# Reading a minibinder interface, one round at a time

Target, 4a-hydroxytetrahydrobiopterin dehydratase from Marinagarivorans algicola: MTLADQHCLPCGRNGQALTSSELSQALVELPSWDCIAGNAPKLECTYHFENFSEALAFTNAVGVLAEQYQHHPTLAVAWGQVRVQWWTHNIQNIHHADVVMAAKTQRIYNRLAPHAVR

Starting 73-residue minibinder: SSSSSSSSLSRYAREMVENMDDMPASEFEAYLAVFLEDSEDGDAEMERWFEAYKAGPEGRKEVKRELLEALAA

Predicted starting complex, target first:
Amino acid sequence: MTLADQHCLPCGRNGQALTSSELSQALVELPSWDCIAGNAPKLECTYHFENFSEALAFTNAVGVLAEQYQHHPTLAVAWGQVRVQWWTHNIQNIHHADVVMAAKTQRIYNRLAPHAVR
Amino acid sequence: SSSSSSSSLSRYAREMVENMDDMPASEFEAYLAVFLEDSEDGDAEMERWFEAYKAGPEGRKEVKRELLEALAA
């Protein structure tokens, strides 16, 4: 079972942030993702594409994924790139759901990348 | 819960498959990757779609038919 296959529980007021150990273990499986430290830590990855159209398509796909699981990222699209950040506002930190969503985001990208390099 | 999420995605996925000819391939491909995200055979299905799409209109029709059937189940 991969991280992306784990259940994404809705983050509520009872959600708990990942411990440093849990986060470190998760990031081993997400080598393209970073933890952006600070008052409200976030998971972040920037994905690259051939043009704006592909970047926008990926952005919209992540949006559909977010609506599916009712957990929402910050998305910034620019020509040839999309920055994705997952964090949980209620706890101002990283929850298990953020890790699962990051893994799902990565799986979507991995399925597209071999065919986008043309 | 995950079952309620699956129901919403299925309706959206059906609409996207029905309209796949009206959107850029890159857009449909990105949505297809989401539709298959939690599928056990998702990687293989993605590859089959890419191969069928390269094969031309007949391959694309077959994949469209199969996707609509799977979403109706």

The site is mostly helical. The target's Ala57, Ala61, Val64, Leu65, Ile108 and Leu112 offer a nonpolar surface, bordered by Asn60, Glu67, Gln68 and Tyr69 and by the positively charged Lys104, Arg107 and Arg111. The binder lays its helix 2 across this surface, with helix 1 reaching Val64 and Gln68, and helix 3 reaching Arg111 and His115.

All structures and outcomes here are computed, so each verdict comes from prediction, not an assay. Each round modifies the best design so far, the parent sequence, and is compared with it.

## Round 1: S39A

S39A is computed to be roughly neutral. The binder's Ser39, in the loop after helix 2, only grazes the target's Arg111, and alanine makes no lasting contact. With gains and losses elsewhere, the serine hydroxyl seems to matter little. The starting design remains the parent sequence.

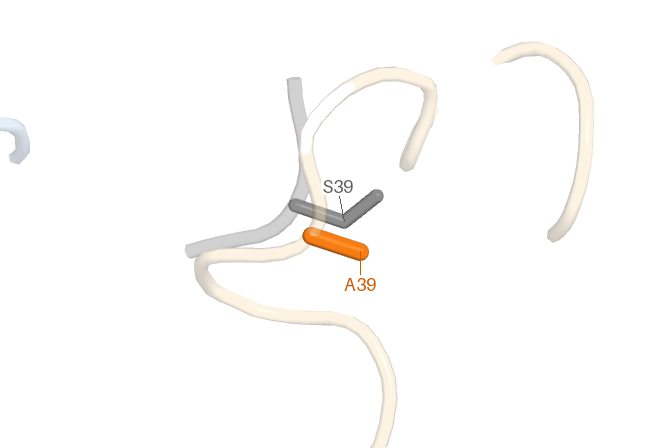
The S39A substitution, with the old side chain gray and the new one orange; target residues, blue in these close-ups, are too distant to appear here. Here and below, any dashes link polar atoms that lie close in one sampled model; a bond that most other predictions lack is treated as absent in the text.

## Round 2: A33E/L36I/E37R

This combination is predicted to destabilize the complex severely, and is dropped. In the parent sequence, Ala33 rests against the target's Ile108 and Leu112, Leu36 makes a backbone hydrogen bond to Arg111, and Glu37 forms salt bridges with Lys104 and Arg107. The variant cannot be placed reliably. A charge against nonpolar residues and an arginine facing positive ones are both plausible liabilities, but neither is tested alone.

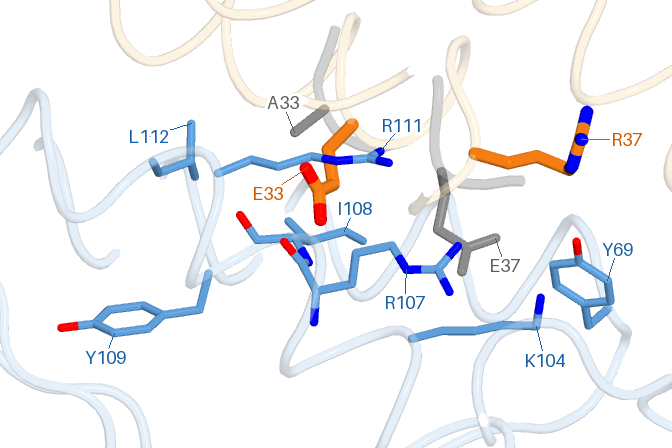
E37R and A33E laid onto the earlier pose, near the target's Lys104, Arg107, Ile108, Arg111 and Leu112.

## Round 3: E37A

On its own, E37A is computed to be highly unfavorable, leaving no dependable binding geometry. Besides its salt bridges, the binder's Glu37 lies against the target's Lys104 and Ile108. Alanine gives up both the charge and most of that surface, so either loss could matter. Glu37 stays.

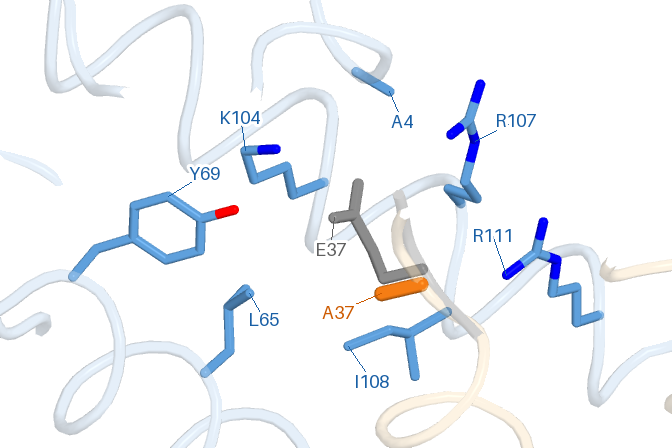
E37A among the target's Tyr69, Lys104, Arg107 and Ile108.

## Round 4: E27V/A33S/M46L

A large destabilization is predicted for E27V/A33S/M46L, which is discarded. The binder's Glu27 only brushes the target's Ala57, while Met46 in helix 3 leans on Arg111. Serine brings a hydroxyl to the nonpolar setting of Ala33, and leucine is less flexible than methionine. The new arrangement is too uncertain to say which matters.

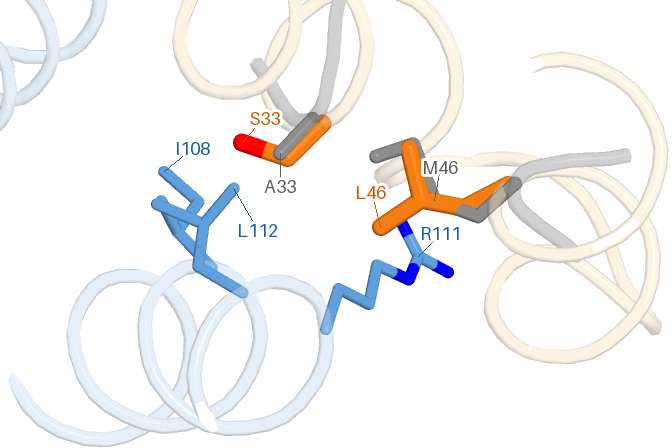
A33S and M46L superimposed on the earlier pose, beside the target's Ile108, Arg111 and Leu112.

## Round 5: A33V/F50W/K54Y

These substitutions are computed to be strongly unfavorable and are not kept. In the binder's helix 3, Phe50 meets the target's His115, while Lys54 has no persistent contact. Valine adds a branch where Ala33 faces Ile108 and Leu112, and tryptophan enlarges the ring at 50. Crowding is possible, but no trustworthy complex emerges to show it.

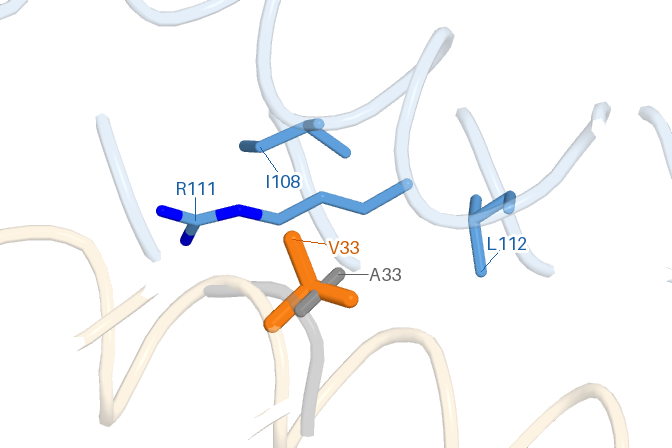
A33V next to the target's Ile108, Arg111 and Leu112.

## Round 6: E29D/A33R/K54P

E29D/A33R/K54P is predicted to destabilize the complex greatly, so the parent sequence stands. Aspartate shortens the binder's Glu29, which just reaches the target's Leu112. Arginine puts a long, charged chain at 33 near the target's Arg111, and proline could disrupt helix 3. The binder's placement becomes unreliable, with no single cause identifiable.

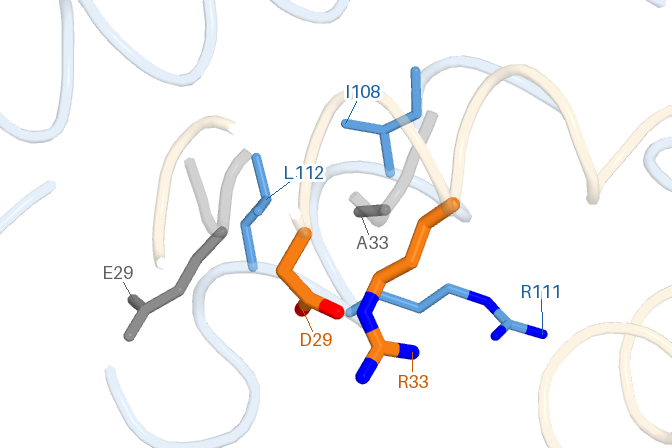
A33R and E29D with the target's Ile108, Arg111 and Leu112.

## Round 7: Y12L/E37V/A70Q

Together, Y12L/E37V/A70Q are predicted to stabilize the complex. The binder's Val37 loses the salt bridges but keeps the contacts with the target's Lys104 and Ile108 and the backbone hydrogen bond to Arg107. Next door, the binder's Asp38 now pairs with Lys104 and hydrogen bonds to Tyr69. Leu12 gives up the tyrosine's contact with Val64, and position 70 in helix 4 stays off the interface.

A charge at 37 is therefore dispensable in this setting. Valine may preserve coverage that alanine could not, although the credit belongs to all three substitutions. This becomes the parent sequence.

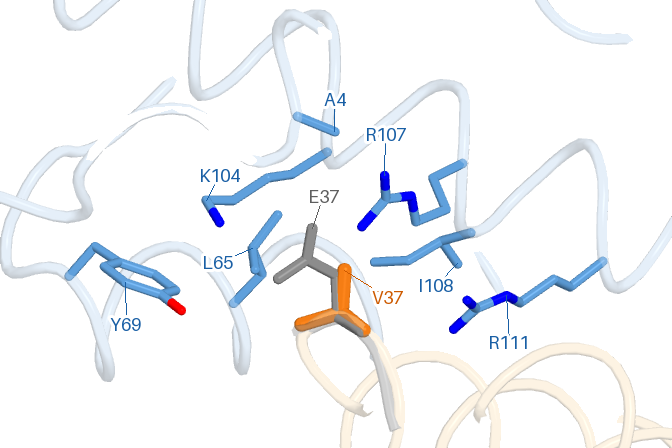
E37V surrounded by the target's Tyr69, Lys104, Arg107 and Ile108.

## Round 8: A33F

A33F is computed to be unfavorable. The ring retains alanine's contacts with the target's Ile108 and Leu112 and adds Ala61 and Arg111, but the binder shifts. Its Leu9 leaves Gln68, Glu29 leaves Leu112, and Ala30 trades Ala57 for Asn60. The added bulk appears to displace helix 2, so Ala33 is retained.

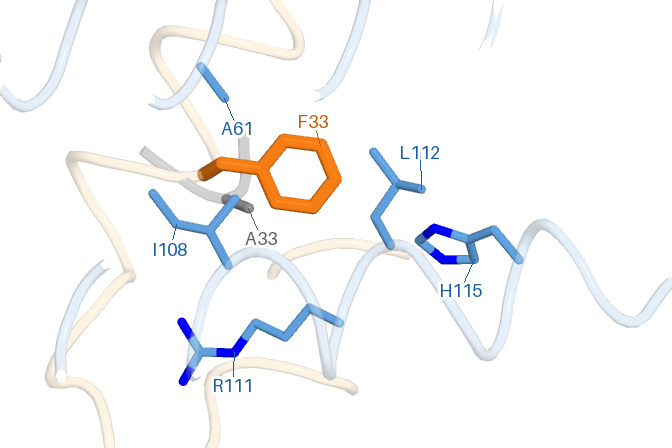
A33F against the target's Ala61, Ile108, Arg111 and Leu112.

## Round 9: Y31I

Y31I is predicted to destabilize the complex and is set aside. In the binder's helix 2, Tyr31 spans the target's Asn60, Ala61 and Val64, whereas isoleucine hardly reaches Ala61. Val37 also loses touch with Ile108. A shorter, branched side chain probably cannot cover this stretch as a flat ring does.

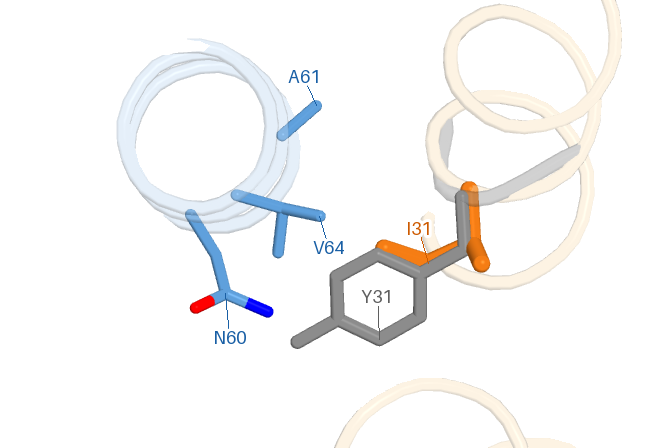
Y31I opposite the target's Asn60, Ala61 and Val64.

## Round 10: L36Q

The computed effect of L36Q is very unfavorable, and the binder no longer docks convincingly. Leu36 hydrogen bonds to the target's Arg111 through its backbone, which glutamine could also do, so the contacts do not explain the result. Leucine may help organize the binder at the end of helix 2, and it stays.

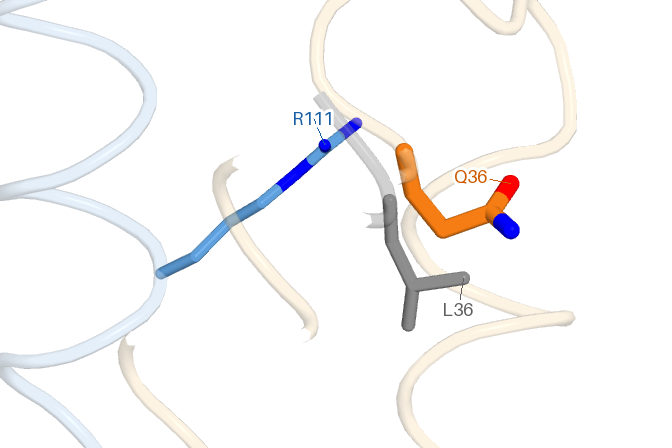
L36Q near the target's Arg111.

## Round 11: Y31L/L36G/S39Q

This trio is computed to be unfavorable and is not carried forward. The binder's Leu31 only skims the target's Val64, echoing the coverage lost with isoleucine. Gly36 loses the backbone hydrogen bond to Arg111, although Ala33 gains one, and Gln39 has only fleeting contacts with Asp5, Arg107 and Arg111. The binder still docks without Leu36, but the individual costs cannot be separated.

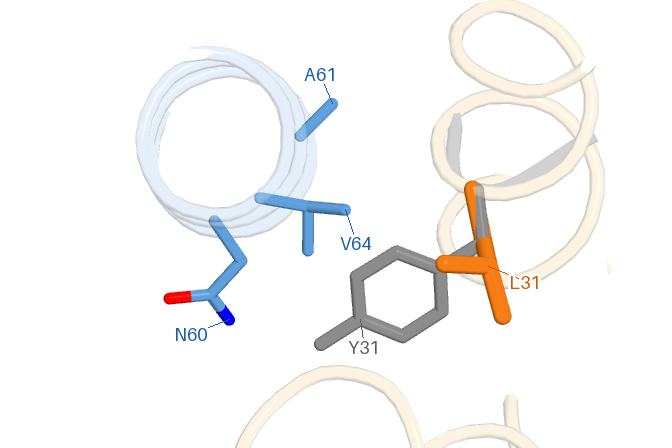
Y31L facing the target's Asn60, Ala61 and Val64.

## Round 12: L36N/D43Y/E47I

L36N/D43Y/E47I is predicted to be deeply destabilizing, and the parent sequence is unchanged. Tyrosine cannot reproduce the salt bridge from the binder's Asp43 to the target's Arg111, and asparagine again makes position 36 polar. Glu47 has no stable contact to lose. Either of the first two changes could contribute, but the resulting geometry is too doubtful to tell.

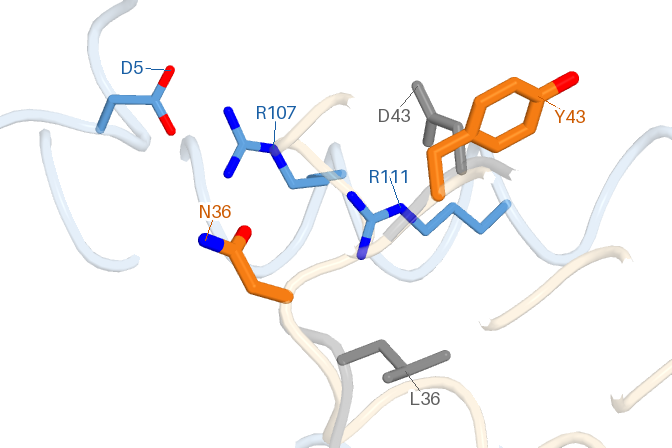
D43Y and L36N overlaid on the earlier pose, with the target's Asp5, Arg107 and Arg111.

## Round 13: E29I

With E29I, the predicted stability is essentially unchanged. Isoleucine lies against the target's Leu112 and His115, just as the binder's Glu29 now does. This spot on helix 2 appears not to need a negative charge, nor to reward extra hydrophobicity. The substitution is not adopted.

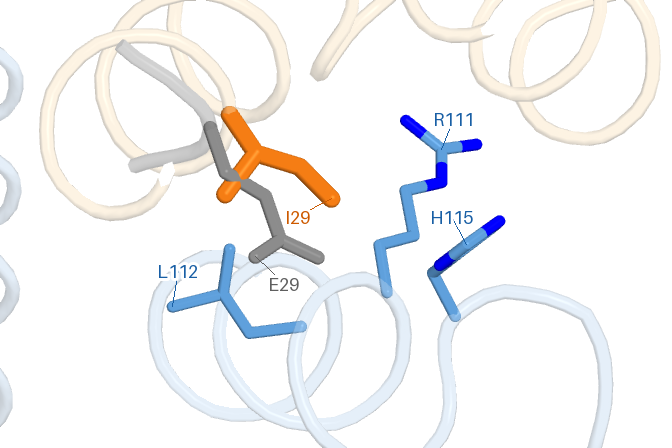
E29I alongside the target's Arg111, Leu112 and His115.

## Round 14: G42I

G42I is computed to be sharply unfavorable, yielding no credible docking. The binder's Gly42, at the start of helix 3, makes only glancing contact with the target's Arg111. Isoleucine may demand space that is unavailable or restrict a backbone shape that glycine allows, though the contacts establish neither. Glycine remains.

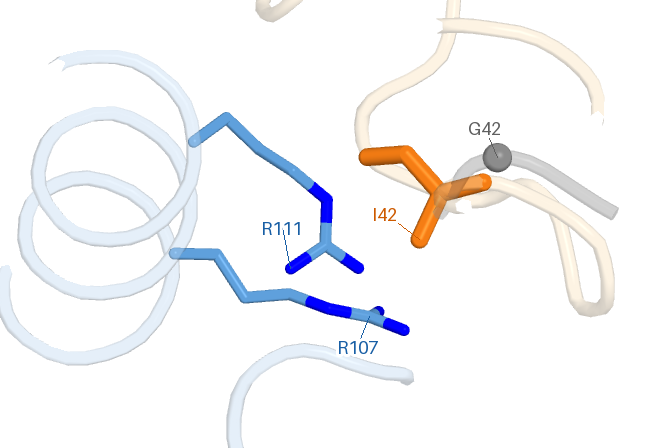
G42I close to the target's Arg107 and Arg111.

## Round 15: A33K

A severe destabilization is predicted for A33K, and the binder's position becomes uncertain. Lysine brings length and charge to a spot where alanine nestles against the target's Ile108 and Leu112, near the positive Arg111. Taken with phenylalanine and the earlier combinations, this suggests a tight, nonpolar fit. The parent sequence keeps Ala33.

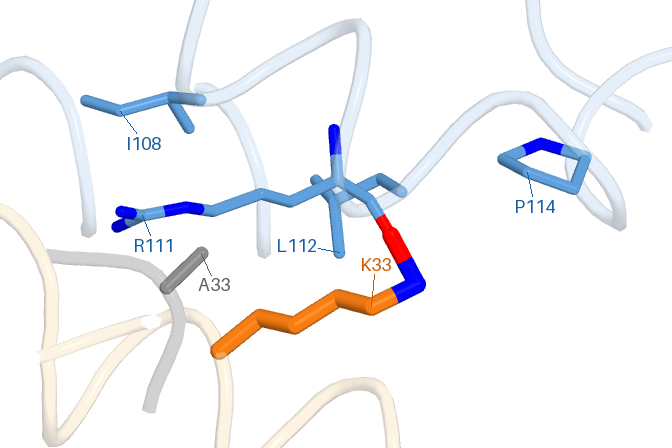
A33K among the target's Ile108, Arg111, Leu112 and Pro114.

## Round 16: E29R

E29R is computed to be favorable. The binder's Arg29 keeps the contact with the target's Leu112, gives up His115, and hydrogen bonds to the backbone of Arg111. Ala33 also settles against Arg111 and regains its backbone hydrogen bond there, while Tyr31 loses Ala61 and Val64. Arginine's long reach and hydrogen bond donors probably supply what glutamate and isoleucine cannot. It joins the parent sequence.

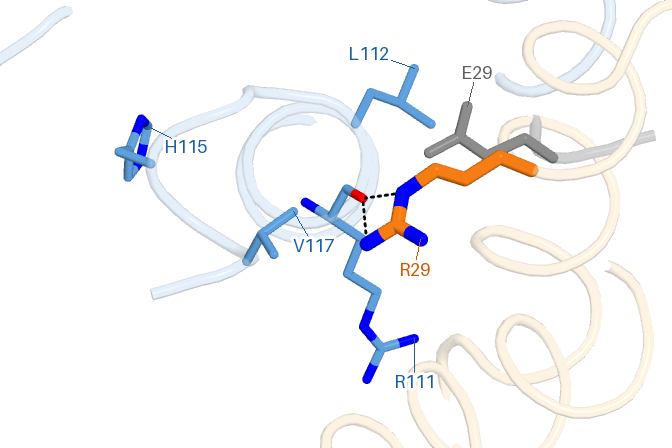
E29R with the target's Arg111, Leu112, His115 and Val117.

## Round 17: M16Y

M16Y is predicted to destabilize the complex substantially. The binder's Met16 in helix 1 has no consistent target contact, whereas tyrosine reaches the target's Val64. Tyr31 also regains Val64, and Ser26 loses Glu54. These contacts do not account for so large a setback, and the substitution is dropped.

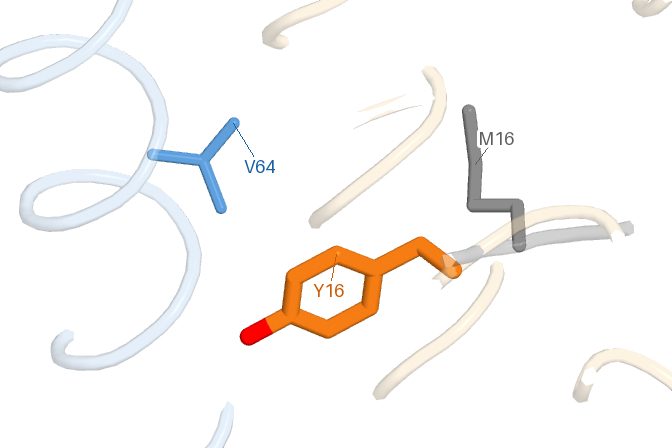
M16Y beside the target's Val64, with the old binder laid onto the new pose.

## Round 18: S8A

S8A is computed to be strongly favorable and enters the parent sequence. The binder's Ser8 touches the target's Glu67. Alanine keeps that contact, adds one with Gln68 and makes a backbone hydrogen bond to it, while Ser26 loses Glu54. Alanine favors helices more than serine does, so it may steady this end of helix 1 and position the backbone for that bond.

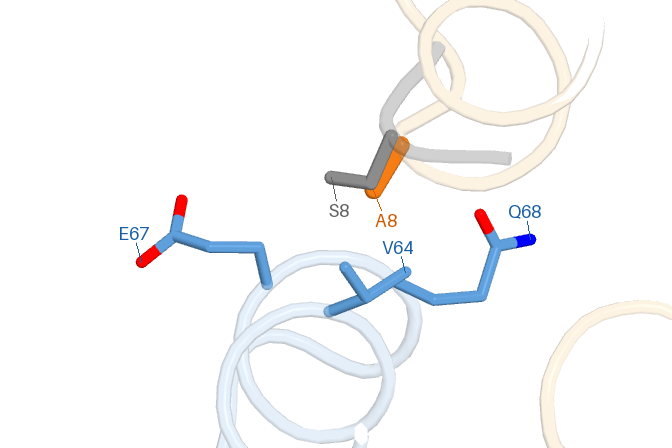
S8A near the target's Val64, Glu67 and Gln68.

## Round 19: V34I/L36A/V37Q

V34I/L36A/V37Q is predicted to destabilize the complex heavily and is discarded. The binder's Val34 sits among the target's Ala61, Val64, Leu65 and Ile108, where isoleucine may be too large. Alanine trims Leu36, and glutamine makes position 37 longer and polar beside Lys104. With no reliable structure for the variant, these possibilities remain unresolved.

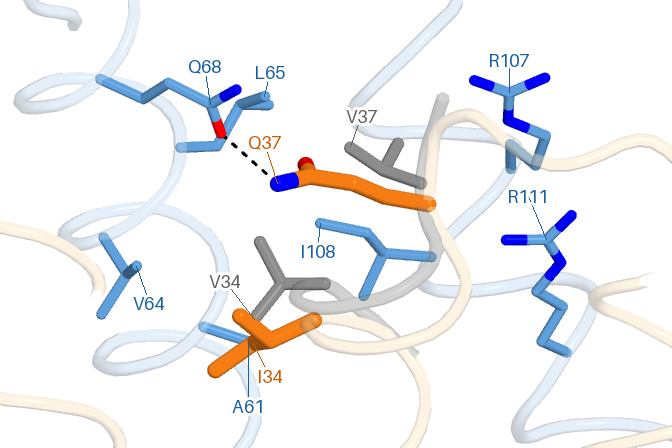
V37Q and V34I with the target's Ala61, Val64, Leu65, Arg107 and Ile108.

## The best design

The best design comes from round 18 and carries S8A/Y12L/E29R/E37V/A70Q. It is computed to be far more favorable than the start, with a confidently predicted interface.

Its sequence: SSSSSSSALSRLAREMVENMDDMPASEFRAYLAVFLVDSEDGDAEMERWFEAYKAGPEGRKEVKRELLEQLAA

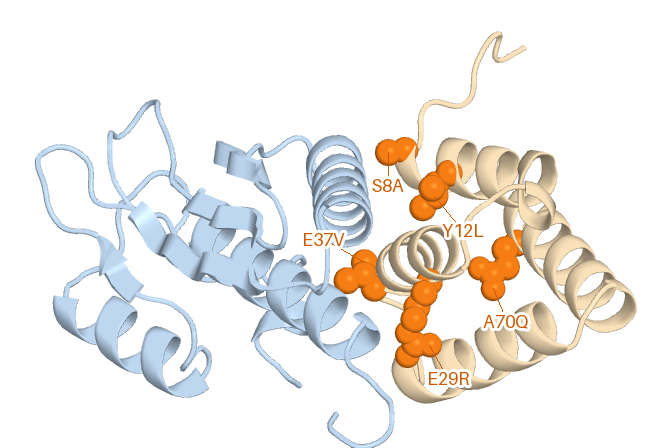
The final complex, with the target pale blue, the binder pale orange and the side chains that differ from the start as orange spheres.

## What this target wants

The predictions favor compact, nonpolar side chains at the center of the binder's helix 2. Ala30 meets the target's Ala57 and Leu112, Ala33 fits against Ile108 and Arg111, and Val34 covers Ala61, Val64, Leu65 and Ile108. At 31, tyrosine is preferred to a branched aliphatic residue, though it ends up touching only Asn60.

Around that center, they favor hydrogen bonds and paired charges. The target's Arg111 is the hub, engaging the binder's Arg29, the backbones of Ala33 and Leu36, the carboxylate of Asp43 and the side chain of Met46. Valine suits position 37, with Asp38 supplying the charge for Lys104 and a hydrogen bond to Tyr69. In helix 1, alanine is favored at 8, where it and Leu9 hold Gln68 through their backbones, while Leu12 meets Val64 in the final model.

The predictions argue against bulk or charge at 33, trimming Glu37 to alanine, glutamine at 36, isoleucine at 42 and tyrosine at 16. Extra contacts alone are a poor guide, since both Phe33 and Tyr16 touch more of the target and are computed to be unfavorable.